The target is a DUF1488 family protein from Bradyrhizobium. Its site consists mostly of beta strands and their adjoining loops, where small nonpolar side chains lie among charged ones, most of them acidic.

Target sequence: MSASSKLPLSPDPSGEFEQAAPEAILFAMFDGDDRIACRVDWSALRDRAIADGTDPNDLAGTFKRHRATIEQIASEQFDAGTEMPTVWSGTPAAPWGERSSSP

We start from a 72-residue minibinder that meets this site with two helices and the loop between them: SKEREKMLKEYQNALKAAQERYEELKEEIKEAKDPPSKSKFRLTKKGYLIFVKKVAKEDIKWLKRKIKELKQ

Modelled complex:
């Protein structure tokens, strides 16, 4: 077992998030006691909903269905040095539509 | 047109929601007892609410511009 692995960000236990016009859903994750501001792009959520066959205008519903995956991507970005993780559909390795992006 | 009127109504509803959220955030920030955030990117609960409130204020500005454009 590797002893040097950085711990992933923890989800917000409240489940809260903010819908921001025109461009994102905002949510918090935690590095210990520190809140890390995170966001996911509206276009990424619409693209995911289209791929799922669900309502592309129900961004909150799509976020809730995929929150764990979005949080995993945000945590990986944070580990890679991104101070404010931001998830969007253009990421080549993201599970949002890239082949072989799933572990 | 009907499309313009529908879009205008949607932006007006979104503006009302953003204004209400902004006022809620003001009260939540006033009630928060947290110490100052460690940095711009490592936040307390109060610091995070301040960030969200700033985004809501920018949303309000954006929505007002879109509404003005549609009323032309």
């Amino acid at each position: 077992m590797s002893a040097s692995s950085k711990l992933p960000l923890s989800p917000d236990p409240s489940g809260e998030f903010e819908q921001a016009a025109p461009e994102a859903i905002l949510f918090a994750m935690f590095d210990g006691d520190d809140r890390i501001a995170c966001r996911v792009d509206w276009s990424a959520l619409r693209d995911r909903a289209i791929a799922d066959g669900t309502d592309p205008n129900d961004l909150a519903g799509t976020f809730k269905r995929h929150r764990a995956t979005i949080e995993q991507i945000a945590s990986e970005q944070f580990d890679a040095g991104t101070e404010m993780p931001t998830v969007w559909s253009g990421t080549p390795a993201a599970p949002w539509g890239e082949r072989s992006s799933s572990p | 047109s009907k499309e313009r009127e529908k879009m205008l109504k949607e932006y007006q509803n979104a503006l009302k929601a953003a204004q209400e959220r902004y006022e809620e955030l003001k009260e939540e920030i006033k009630e928060a007892k947290d110490p100052p955030s460690k940095s711009k990117f490592r936040l307390t609960k109060k610091g995070y609410l301040i960030f969200v409130k700033k985004v809501a204020k920018e949303d309000i500005k954006w929505l007002k511009r879109k509404i003005k454009e549609l009323k032309q």

All the binding effects and structures described here come from a structure prediction model, and none has been measured at the bench.

## Variant 1: Trp62→Tyr

Binder Trp62, late in the second helix, rests against target Pro22. With tyrosine in its place, predicted binding is essentially unchanged, and the starting sequence remains the working design. Tyr62 covers the same proline, while binder Phe41 picks up target Met84. Either aromatic ring seems an adequate partner for the proline.

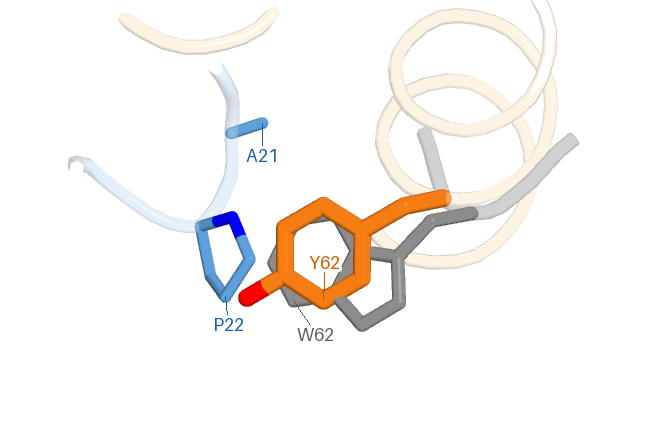
Trp62→Tyr beside target Ala21 and Pro22, with the old side chain in gray, the new one in orange and target residues in blue. The close-ups each come from a single predicted structure, whose polar contacts are dashed; the text goes by what most predictions agree on, which may be fewer bonds.

## Variant 2: Tyr48→Trp/Ala56→Val

Binder Tyr48 lies across target Phe27, Ala28, Arg35 and Ala37 and hydrogen-bonds to the Ala28 backbone; binder Ala56 makes no persistent contact. The pair is computed to be unfavorable and is dropped. Trp48 reaches target Leu26 but loses Arg35 and the hydrogen bond, and Val56 finds no regular partner. The missing bond is a plausible cause, though the swaps are not separated here.

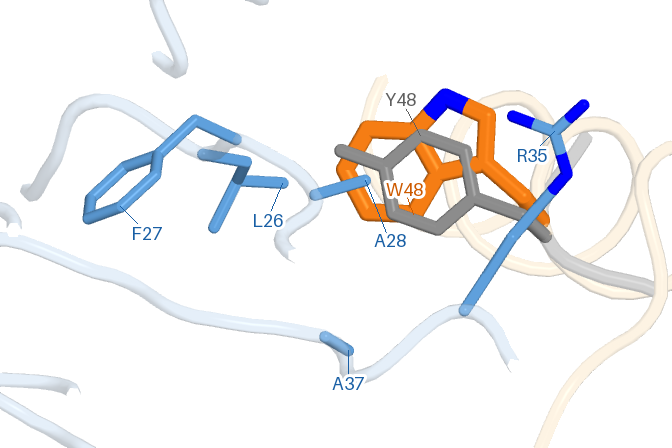
Tyr48→Trp among target Leu26, Phe27, Ala28, Arg35 and Ala37.

## Variant 3: Leu43→Gln/Asp59→Met

In the binder's loop, Leu43 leans on target Arg35, and their backbones are hydrogen-bonded. Binder Asp59 touches target Ala20 and Ala21 and bonds to the Ala21 backbone. Swapping both is predicted to weaken binding greatly. The model can no longer place the binder reliably, so there are no new contacts to read. Methionine cannot reproduce aspartate's polar interaction, and glutamine may unsettle the loop; either could be responsible.

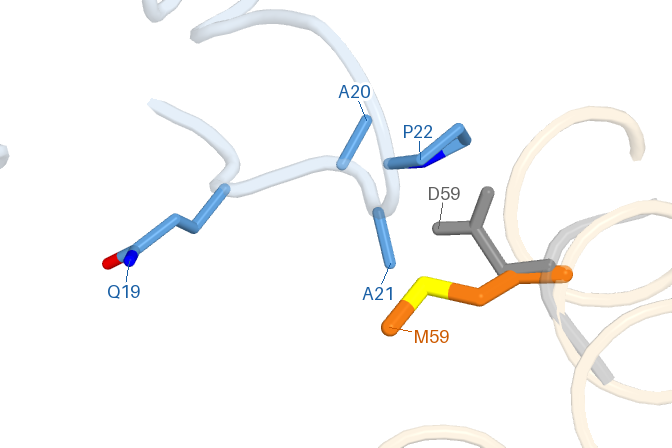
Asp59→Met laid onto the earlier pose, near target Gln19, Ala20, Ala21 and Pro22.

## Variant 4: Asp59→Asn/Trp62→Tyr

These binder residues sit about a helical turn apart, Asp59 on target Ala20 and Ala21, and Trp62 on target Pro22. The modelled interface improves, and this becomes the working design. Asn59 stays against target Ala21, without the hydrogen bond, and Tyr62 spreads over target Ala21, Pro22 and Trp42. Among other shifts, binder Arg21 gains a salt bridge to target Glu16, which also comes near the like-charged binder Glu28.

Since Tyr62 alone made little difference, Asn59 probably drives the gain, by itself or with the tyrosine. Shedding a negative charge while keeping the shape may suit this acidic surface.

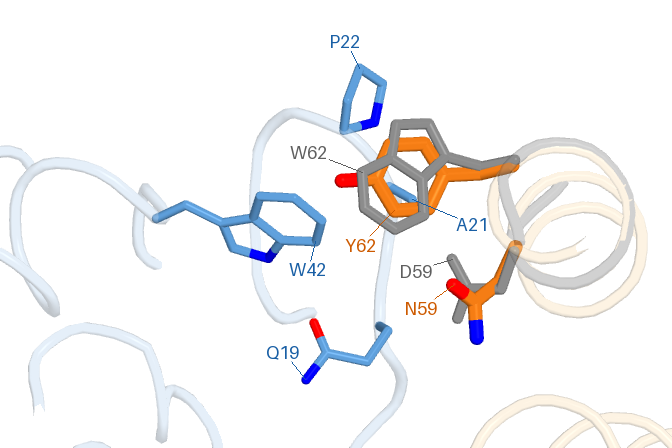
Asp59→Asn/Trp62→Tyr near target Gln19, Ala21, Pro22 and Trp42, with the old binder laid onto the new pose.

## Variant 5: Lys45→Gln/Val52→Lys

Binder Lys45 lies along target Arg35, and binder Val52 against target Glu18. This combination is expected to reduce affinity sharply and is discarded. Yet Gln45 keeps its partner, and Lys52 adds a salt bridge to Glu18. Binder Tyr62 does lose target Trp42, but the contacts hardly explain so large a drop. A new salt bridge is no guarantee of a better design.

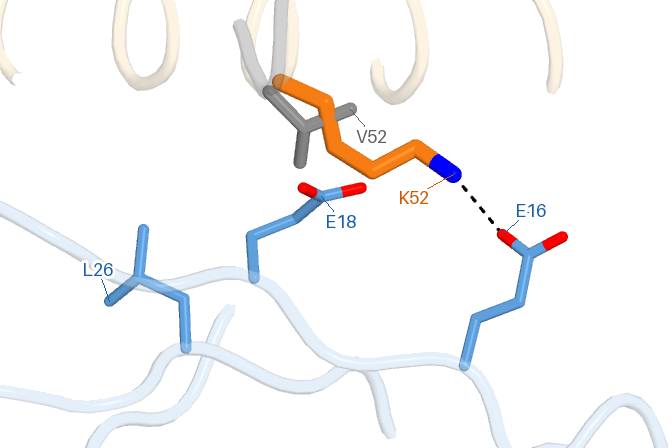
Val52→Lys with target Glu16, Glu18 and Leu26.

## Variant 6: Val52→Leu

Here binder Val52, on target Glu18, grows by one carbon. The swap is computed to be roughly neutral and is not kept. Leu52 still touches Glu18; binder Asn59 gains hydrogen bonds to the target backbone at Gln19 and Ala21, while binder Tyr62 leaves target Trp42. There appears to be room for a slightly larger aliphatic group, but little reward.

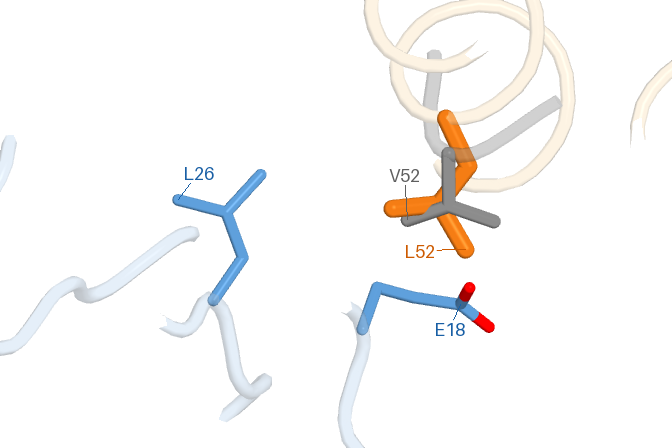
Val52→Leu beside target Glu18 and Leu26.

## Variant 7: Tyr48→Trp

Binder Tyr48, bonded to the backbone of target Ala28 and resting on Arg35 and Ala37, now becomes tryptophan with no accompanying swap. The modelled interface deteriorates badly. Trp48 retains those neighbors and adds target Phe27, but the hydrogen bond is gone. Extra ring surface apparently cannot replace a well-placed hydroxyl, which would also fit variant 2.

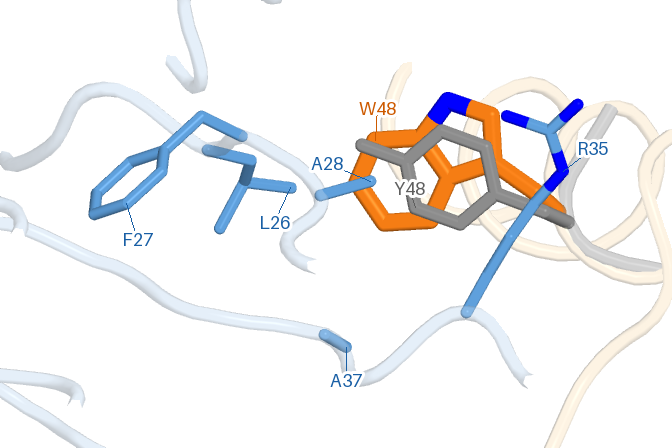
Tyr48→Trp against target Phe27, Ala28, Arg35 and Ala37.

## Variant 8: Phe41→Tyr/Tyr62→Trp

Phe41 in the binder's loop sits on target Glu83 and Met84, and binder Tyr62 on target Ala21, Pro22 and Trp42. Enlarging both side chains is predicted to weaken binding, so the working design stands. Both keep the same partners, leaving the loss unexplained by contacts. One possibility is that the added hydroxyl is poorly accommodated near target Met84.

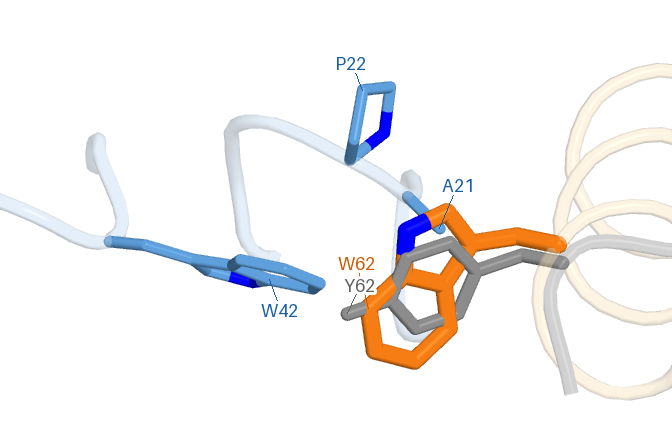
Tyr62→Trp with target Ala21, Pro22 and Trp42.

## Variant 9: Lys45→Glu/Tyr48→Met

Both of these binder residues touch target Arg35, and Tyr48 also supplies the bond to target Ala28. The pair is computed to be highly unfavorable, and no dependable binding arrangement emerges. Methionine has neither ring nor hydroxyl. Glutamate might seem a match for the arginine, but it brings negative charge to a largely acidic site, so both swaps are suspect.

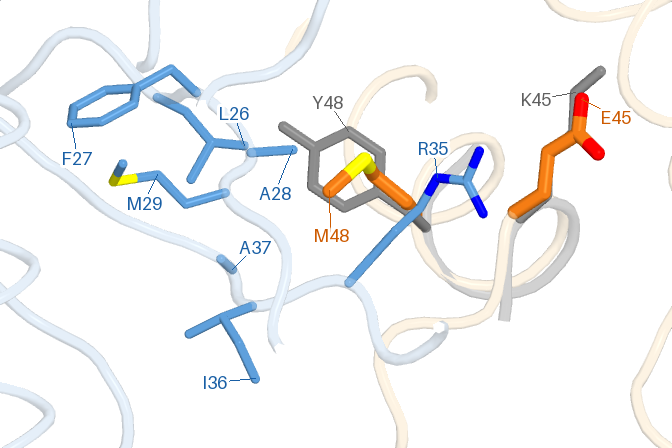
Lys45→Glu/Tyr48→Met laid onto the earlier pose, near target Ala28, Arg35 and Ala37.

## Variant 10: Phe51→Leu

Binder Phe51 contacts target Leu26 and Ala37 on the strands. Trimming it to leucine is predicted to strengthen binding, and the swap joins the working design. Leu51 keeps Leu26 and gives up Ala37, so added contact cannot be the reason. Perhaps the smaller hydrophobic side chain lets the helix settle more comfortably.

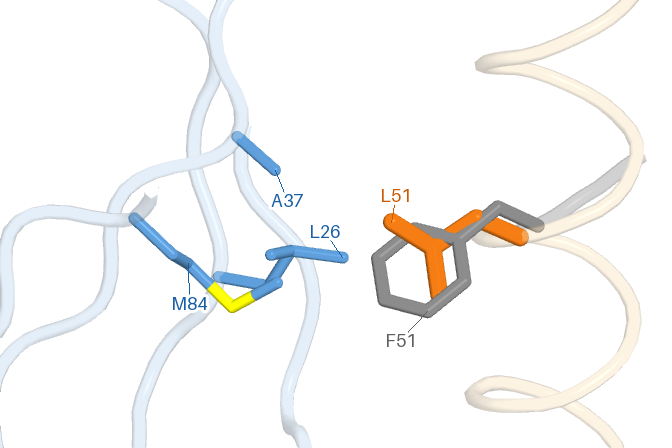
Phe51→Leu near target Leu26, Ala37 and Met84.

## Variant 11: Arg42→Phe

From the binder's loop, Arg42 forms salt bridges with target Asp31 and Asp34. Phenylalanine here is expected to reduce affinity severely, and the binder's position becomes uncertain. A nonpolar ring offers these carboxylates neither charge nor hydrogen bonds, which suggests that the arginine anchors the loop.

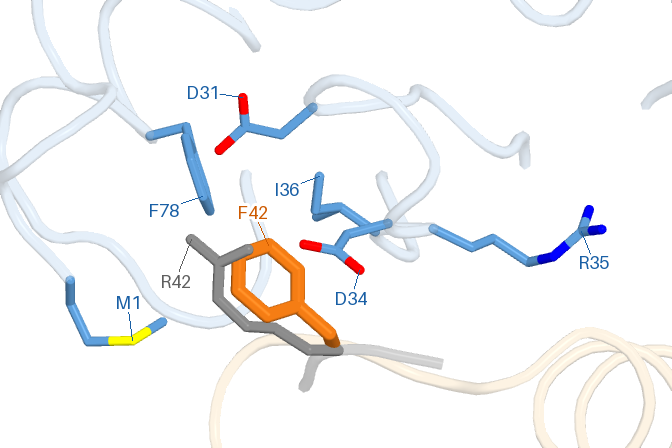
Arg42→Phe near target Asp31, Asp34, Ile36 and Phe78.

## Variant 12: Tyr48→Glu

An acid now replaces binder Tyr48 in its seat on target Ala28, Arg35 and Ala37. The modelled interface deteriorates drastically, leaving no trustworthy placement. Any attraction to the arginine seems insufficient: glutamate lacks the flat ring and, when charged, cannot donate a side-chain hydrogen bond.

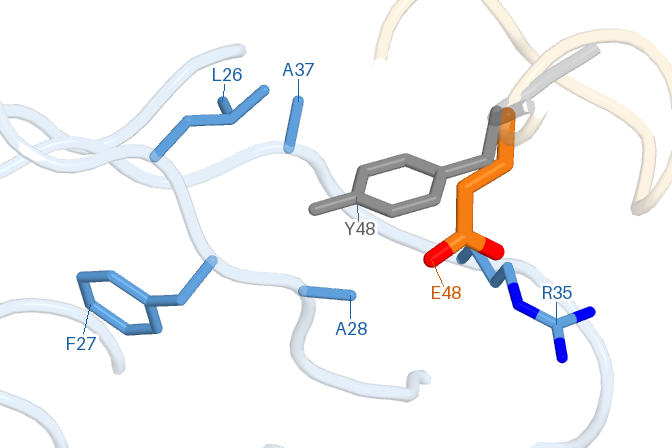
Tyr48→Glu laid onto the earlier pose, among target Ala28, Arg35 and Ala37.

## Variant 13: Tyr48→Arg

The same binder tyrosine, with its bond to target Ala28, is exchanged for a positive residue. This is computed to be strongly unfavorable, again without a reliable model of the complex. Arginine can donate hydrogen bonds, but its geometry differs and target Arg35 may repel it. Neither charge seems able to stand in for the phenol.

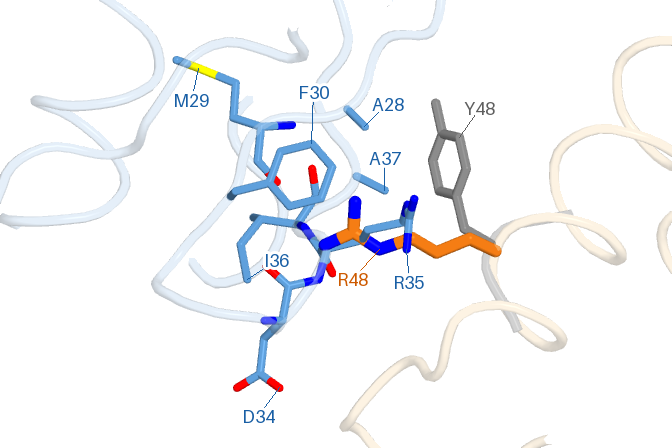
Tyr48→Arg laid onto the earlier pose, near target Ala28, Asp34, Arg35 and Ala37.

## Variant 14: Lys45→Val/Leu51→Ala

Two binder side chains are shortened: Lys45, on target Arg35, and Leu51, on target Leu26. Together the swaps are predicted to weaken binding by a wide margin, and the docking is too uncertain to interpret. Alanine may be too short to reach Leu26, while valine removes a positive charge and is less suited to a helix. Their shares cannot be told apart.

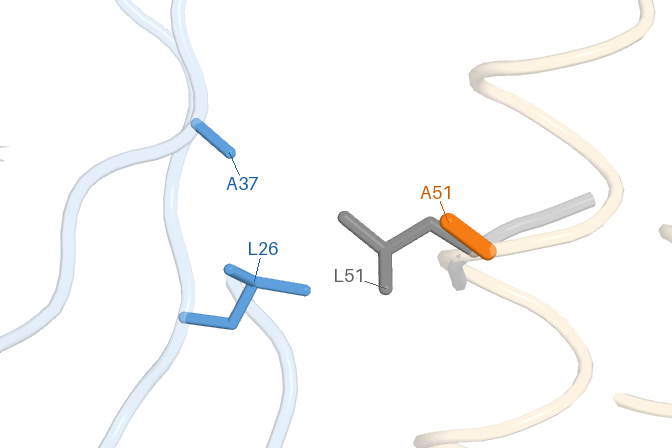
Leu51→Ala laid onto the earlier pose, beside target Leu26 and Ala37.

## Variant 15: Tyr62→Trp

Binder Tyr62, covering target Ala21, Pro22 and Trp42, returns to tryptophan on its own. Expected affinity stays about level, and the working design keeps tyrosine. The larger ring has the same partners. This tolerance agrees with variant 1 and points to Phe41→Tyr as the likelier liability in variant 8, although the background has since changed.

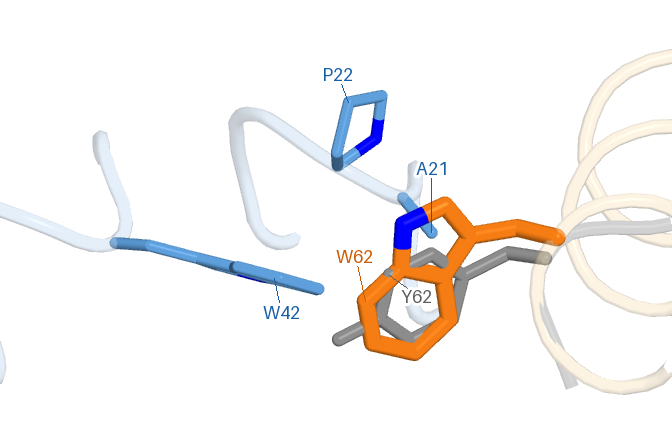
Tyr62→Trp against target Ala21, Pro22 and Trp42.

## Variant 16: Ala56→Val/Leu63→Tyr

Neither Ala56 nor Leu63, both in the binder's second helix, consistently touches the target. Enlarging them is expected to enhance affinity, and both swaps are kept. Val56 reaches target Glu18, Tyr63 meets target Ala21, and binder Asn59 hydrogen-bonds to the backbone of target Gln19 and Ala21. In exchange, binder Leu51 and Val55 leave target Leu26, and binder Tyr62 leaves target Trp42.

The helix seems to seat better along the target's Glu18 to Pro22 stretch. Neither swap was tried alone, so the credit belongs to the pair.

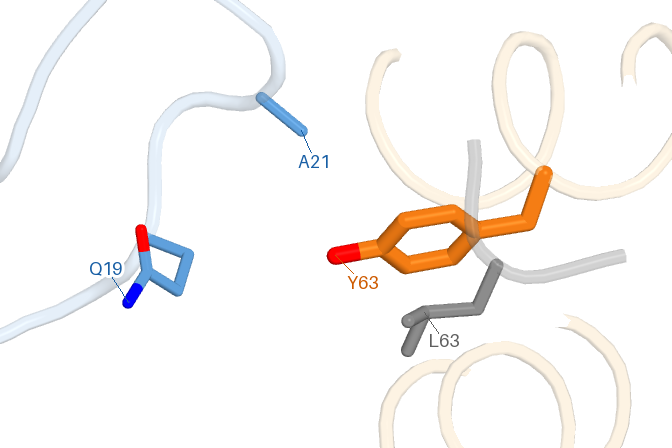
Leu63→Tyr beside target Gln19 and Ala21.

## What the target wants

The best design overall is variant 16, which carries Phe51→Leu/Ala56→Val/Asp59→Asn/Trp62→Tyr/Leu63→Tyr. It is computed to be far more favorable than the start, with a confidently modelled interface.

Final sequence: SKEREKMLKEYQNALKAAQERYEELKEEIKEAKDPPSKSKFRLTKKGYLILVKKVVKENIKYYKRKIKELKQ

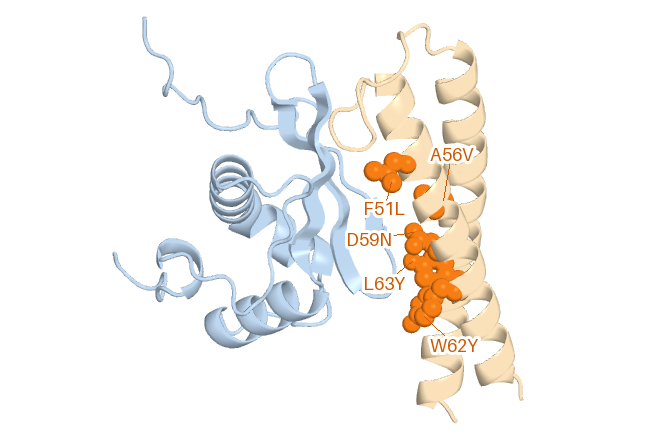
The final complex, with the target in pale blue, the binder in pale orange and side chains that differ from the start as orange spheres.

The predictions favor a binder anchored by Tyr48, which lays its ring on the strands and bonds to the backbone of target Ala28, and by Arg42, which pairs with target Asp31 and Asp34. Around these, the best design retains binder Lys38 against target Asp34, Phe41 on target Glu83 and Met84, Leu43 and Lys45 along target Arg35, and Arg21 paired with target Glu18, though none of these was varied alone.

Along the binder's second helix, the predictions favor a medium-sized hydrophobic residue at 51, valine or leucine at 52, a neutral amide at 59 facing the target backbone, and tyrosine or tryptophan at 62 over target Pro22. Valine at 56 together with tyrosine at 63 extends this face.

They argue most clearly against replacing binder Tyr48, even with tryptophan, or trading binder Arg42 for a nonpolar ring. Every variant lacking binder Lys45 also fares much worse in the model, but each carries a second swap, so that warning is less certain.